# Nanobody replacements at a helical site on a putative hemerythrin

The starting design was a 124-residue nanobody (VHH) set against the helices of a putative hemerythrin from Acidicapsa. Nothing was measured in a lab: the structures and every effect described here were computed.

Target: MWNHACSVGIEAMDDQHGVLMDTLNELLTALARGAGQTAVRQLMERLIGLTRLHFQSEERLMERYAFPGLAAHAEEHQRLLNKLARWHGQALQGAGSELRGVVEGLREWFQTHTEGADQEYGPWLREHGVR

Starting nanobody: QVQLVESGGGSVQAGGSLRLSCAASGSSLSFMDVAWFRQAPGKGREGVAVIDNGIIYVDAVKGRFTISQDNAKNTLYLQMNSLKPEDTAMYYCAAVYFAHWPGSPLSARNFKYWGQGTQVTVSS

Co-folded model of the target and the binder:
């Protein structure tokens, strides 16, 4: 189970990153155990919803404090959300082994994004008093 | 495990056309970002075209090459028209589930799965 999120120094964002990684790992575990299609779909829908809410929270913080990198960061978020929407529509047609590869790829994306782009806003927000 | 196999390469006179195919197995290409790359002798791999949420071409092929995808056949295509000697290269199909593009969607570093390549030779 993934239980270490790279800290960006902003408590609410670190907490949300942790929830996302836990949900990703729960989905991978369910797929590895051969969980039924309904359980997998519910976890997928939860993950997608949590992702959208997290991106909104991140972008609102960056916008409120005028982080200069907001536009590029939001574009990266939108590209992922578009892919998740496409994935969700296709996954409703079933493919358990294929879904594991997709979810592993998504976990790798979040790790890279958190360790990369998300690290840029933390110092900026802390300088503006965000904890 | 994702596998990509290119075909359709060959020799053609300048001005001619070729259509490259990339058959995928182990995953549906509809779950992936997909691309064609090429490598001329003595050079690095150059991104040619990418499908993600949209289509991006390198300037050198814009208007002459068309990338497309047939999800029912799980196959990626590159239609190459008005071929020039400069297009001579080994052409590679590439894919990744979720690309990470801070800066360049045409970068080879963004792609995880690669075919073995198909040779395109354009003579004057």

Numbering runs sequentially along each chain, not by an antibody scheme. The nanobody's CDR1 lay by target E98 and K83, and its CDR2 by target N82 and R86. CDR3 placed Y97, F98 and H100 along the helices, with a salt bridge from its K112 to target E108. All replacements below are in the nanobody.

## The CDR3 core and its neighbours

The first candidate combined D33Q, F98S and H100Y. D33 had formed a salt bridge with target K83, F98 had nestled among target L80, K83, L84, V102, G105, L106 and W109, and H100 had hydrogen-bonded to target E76. It ranked far worse than the start, with no reliable placement. Losing a charge pair and a buried ring together was probably too much.

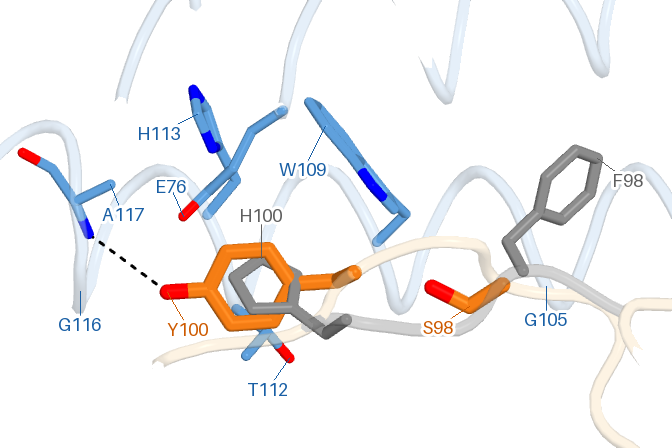
H100Y and F98S near target E76, W109 and H113, with old side chains gray, new ones orange and target residues blue. These views use one predicted model apiece and draw its polar contacts as dashes; only those that persist from model to model count as bonds in the text.

Next came I56V, A99L and L106A. Of the old residues, only A99 consistently met the target, through a backbone hydrogen bond to W109. Computed binding went up, and this became the working design. L99 only grazed target W109, while nanobody P102 gained contact with target R79. The contacts leave the gain largely unexplained.

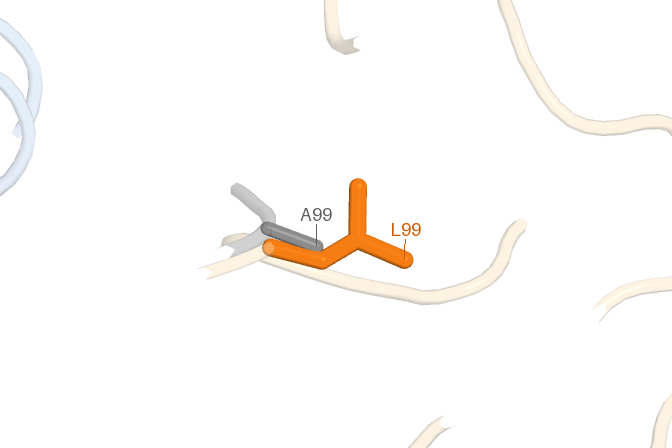
A99L, with no target residue close enough to be drawn.

D33F and Y97M replaced the partner of target K83 and a ring lying over target G101, V102 and G105. The candidate scored far below the working design and could not be placed with confidence. Phenylalanine cannot form a salt bridge, and flexible methionine may cover the glycines less well than a flat ring.

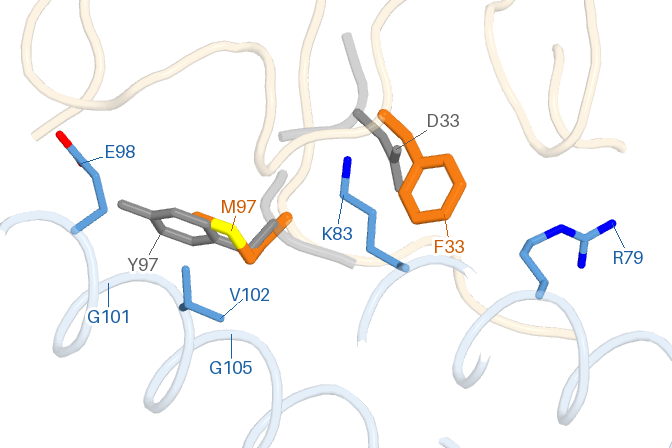
Y97M and D33F near target K83, G101, V102 and G105.

F98W enlarged the ring in the target's leucine-lined pocket, while L99E changed a residue that skimmed target W109. The modelled interface deteriorated. W98 kept the pocket contacts, reached target W87 and hydrogen-bonded to the V102 backbone, but nanobody Y97 lost target G105. The larger ring may have nudged its neighbour, though E99 could share the blame.

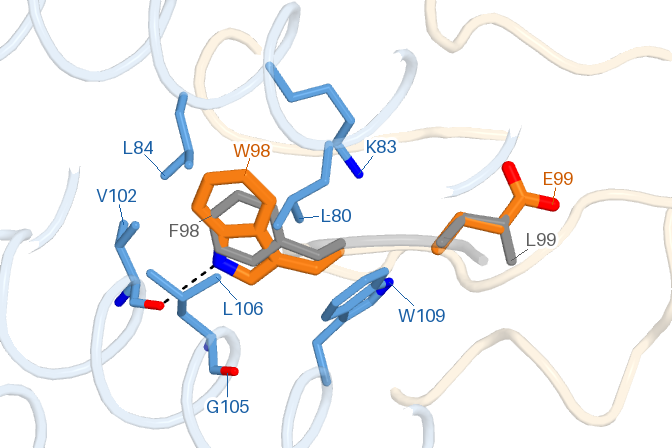
F98W and L99E beside target L80, L84, V102 and W109.

Y97D, F98Y and P102E altered the contacts with the target's glycine patch, pocket and R79, respectively. This candidate ranked far worse, and its position was uncertain. Putting a charge and a hydroxyl against mostly nonpolar surfaces plausibly cost more in shed water than it returned.

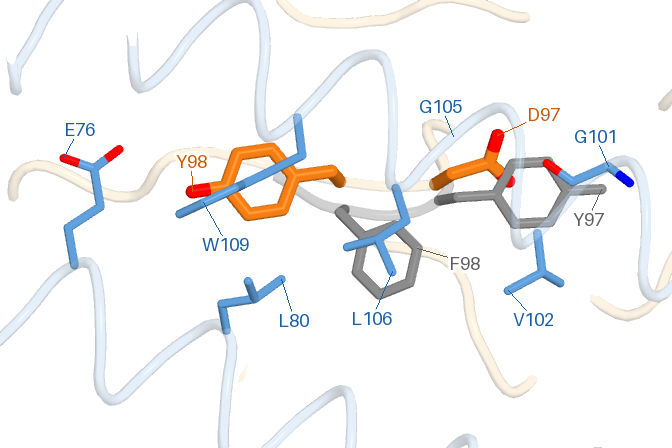
F98Y and Y97D laid onto the earlier design's pose, near target L80, G101, V102 and W109.

## CDR1, CDR2 and the flanks of the pocket

S27N and F31Y followed. S27 had brushed target E98, and F31 had rested against target W87, Q90, A91, E98 and V102. The pair was predicted to boost binding and was carried forward. N27 hydrogen-bonded to the backbone of target E98, and Y31 also donated a bond to that residue. Either donor, or both, could explain the gain.

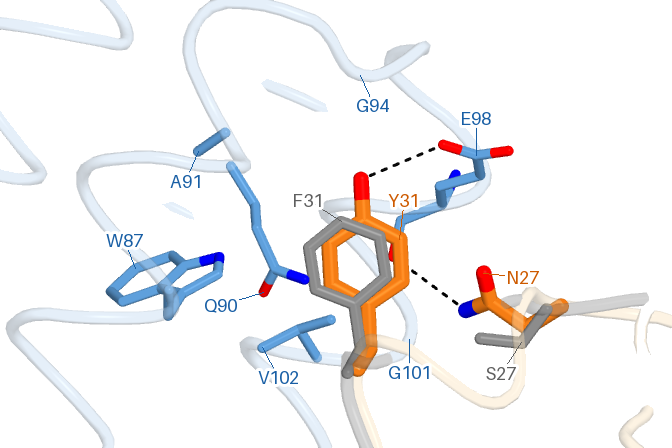
F31Y and S27N near target W87, Q90, E98 and V102.

D52W and F98I replaced an aspartate then paired with target R79, and the pocket phenylalanine. Computed binding went down sharply. W52 leaned on R79 without the salt bridge, while I98 reached target W87 but lost K83, L84, V102 and G105. A short, branched side chain apparently filled the pocket poorly.

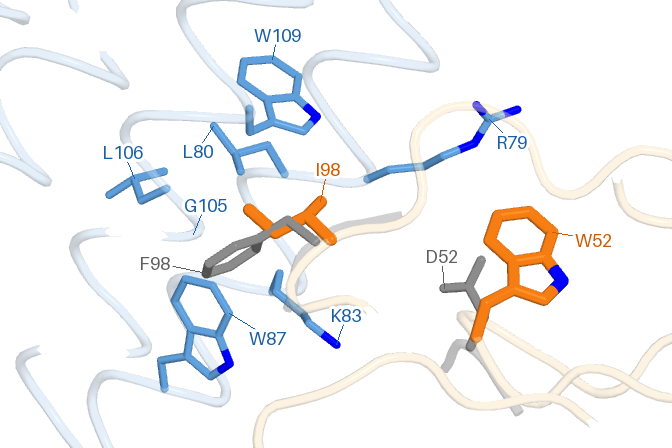
F98I and D52W beside target R79, L80, W87 and W109.

Another candidate carried D52S, Y97W and P102W. D52 and P102 had both met target R79, and Y97 had covered the glycine patch. It scored far below the working design. W97 still covered the patch and W102 reached target E76, G116 and A117, but the salt bridge vanished and CDR1 lost contacts with target E98, Q90 and W87. The added bulk may have shifted the nanobody.

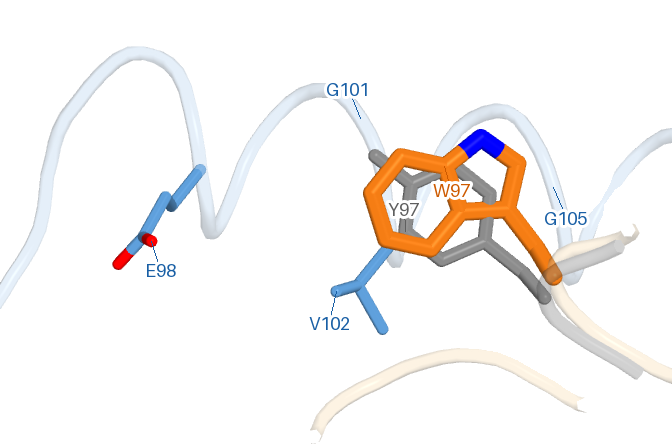
Y97W by target E98, G101, V102 and G105.

Y31R, D33Y and F98Y changed a donor to target E98, an aspartate bridging target K83 and R86, and the pocket ring. The modelled interface deteriorated badly, leaving no dependable binding mode. Lost charge pairing and a hydroxyl in the pocket were both plausible causes.

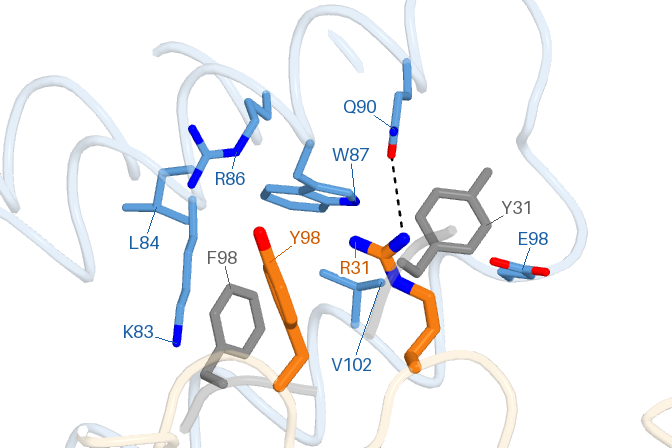
F98Y and Y31R near target K83, L84, W87 and E98.

N53Q and L99W replaced residues hydrogen-bonded to target R86 and, through the backbone, to target K83. The candidate ranked worse. Q53 bonded instead to target N82 and the R79 backbone, W99 hardly met the target, and nanobody S30 lost its bond to target Q90. The new bonds seemingly did not repay those lost.

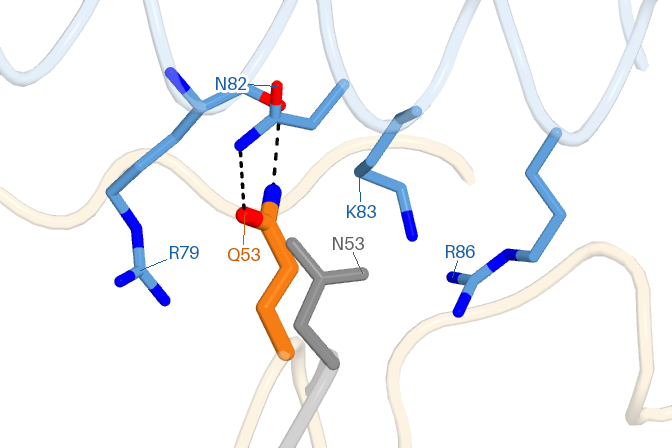
N53Q among target R79, N82, K83 and R86.

N53Y and Y97S swapped out the partner of target R86 and the ring over the glycines. Together they were predicted to diminish binding greatly, and no clear pose emerged. Serine would probably leave the patch uncovered, though Y53 may also have contributed.

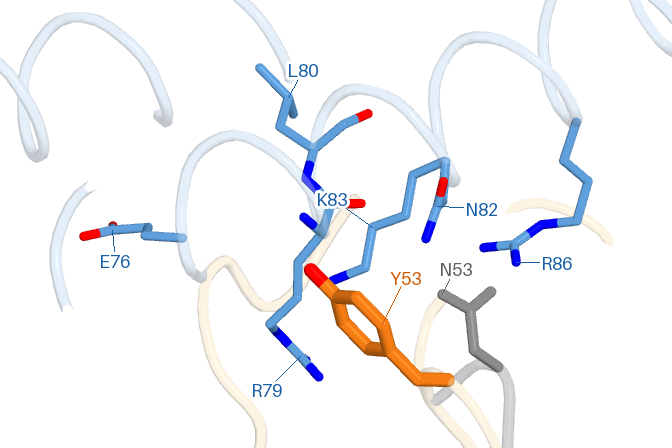
N53Y laid onto the earlier design's pose, near target R79, N82 and R86.

## The rim and the W109 side

Y31N and W101D shrank two aromatics. Y31 had contacted target W87, Q90, E98 and V102, whereas W101 had only skimmed target R79. Computed binding went up, making this the working design. N31 kept only V102 and D101 stayed marginal, but nanobody S28 gained a hydrogen bond to target E98, and the H100 backbone gained one to R79. Smaller residues may have let the loops settle, and a negative charge near R79 may have helped.

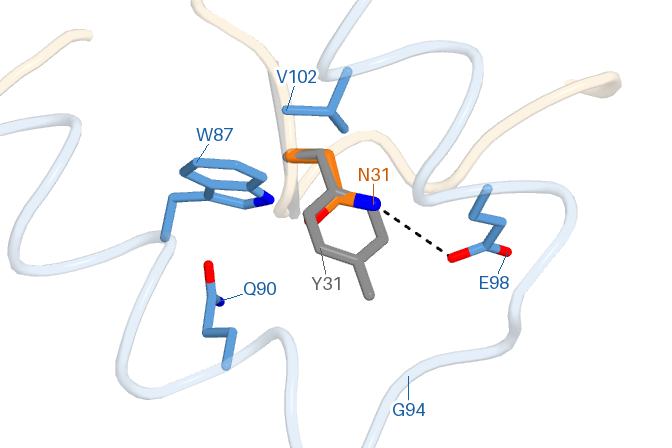
Y31N near target W87, Q90, E98 and V102.

Y97W and D101F then changed the glycine-covering ring and the aspartate beside target R79. The result ranked far worse. W97 added a hydrogen bond to the target G101 backbone and F101 grazed target E76, yet nanobody N27 and H100 lost their bonds to E98 and R79. Both candidates with W97 lost that N27 bond, suggesting that the larger ring disturbed CDR1.

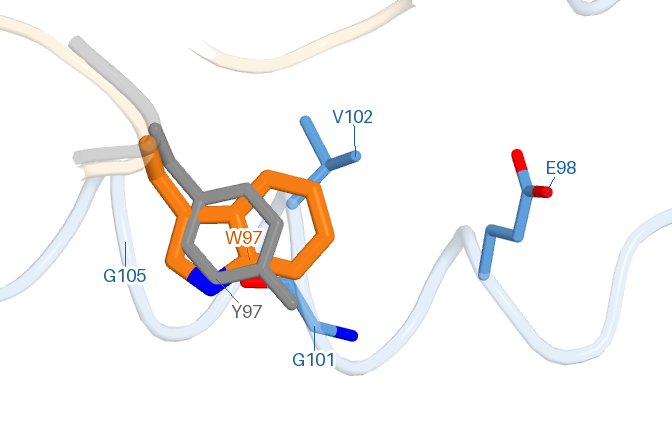
Y97W over target G101, V102 and G105, near E98.

N27S and H100S shortened two hydrogen-bonding residues. N27 had held target E98, while H100 had bonded to target E76, W109 and R79 and lain against T112 and H113. Computed binding went down steeply. Both serines made only glancing contact. Since earlier working designs had tolerated S27, losing the histidine was the likelier main cause.

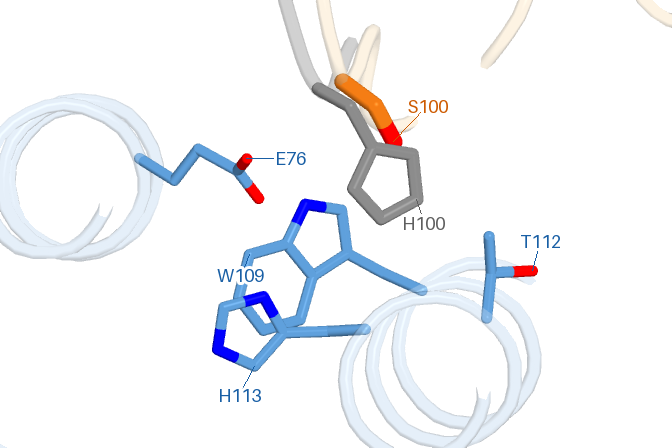
H100S near target E76, W109, T112 and H113.

D52S and F98R replaced an aspartate now only loosely near target R79, and the pocket ring. This scored far below the working design, without a trustworthy placement. Burying arginine among leucines, next to target K83, was the likely problem.

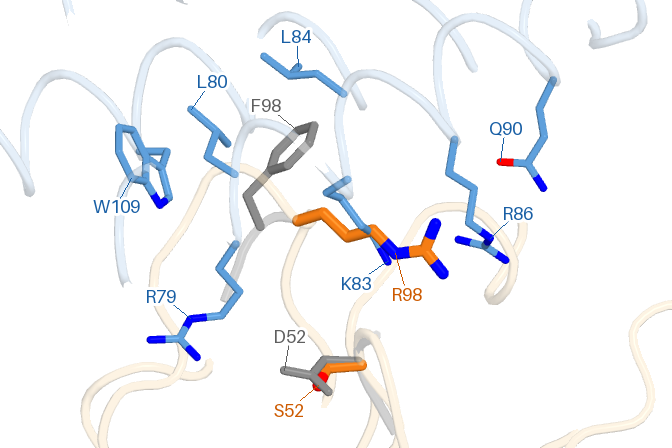
F98R and D52S laid onto the earlier design's pose, near target L80, K83, L84 and W109.

## What this target wants

The best design overall carried S27N, F31N, I56V, A99L, W101D and L106A. It ranked far better than the start, with a confidently predicted interface.

Final nanobody: QVQLVESGGGSVQAGGSLRLSCAASGNSLSNMDVAWFRQAPGKGREGVAVIDNGIVYVDAVKGRFTISQDNAKNTLYLQMNSLKPEDTAMYYCAAVYFLHDPGSPASARNFKYWGQGTQVTVSS

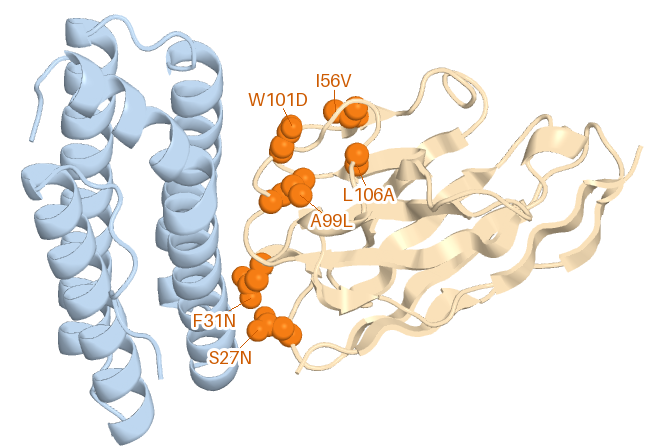
The whole final complex, with the target pale blue, the nanobody pale orange and side chains that differ from the start as orange spheres.

Replacements always came in groups, so preferences at single positions are inferences. The predictions favor keeping the nanobody's core: F98 in the nonpolar pocket around target L80, L84 and L106; Y97 flat over target G101 and G105; H100 bonding to target E76 and W109; and D33 paired with target K83. Every candidate that changed one of these ranked worse, even when it added contacts.

At the edges, the predictions favor modest polar side chains: N27 and S28 for target E98, N31 beside target V102, and D101 near target R79. Nanobody P102 and the salt bridge from K112 to target E108 complete the interface. The changes to avoid appear to be polar groups in the pocket, loss of the charge at position 33, a smaller or larger residue at 97, and extra bulk at the expense of existing hydrogen bonds.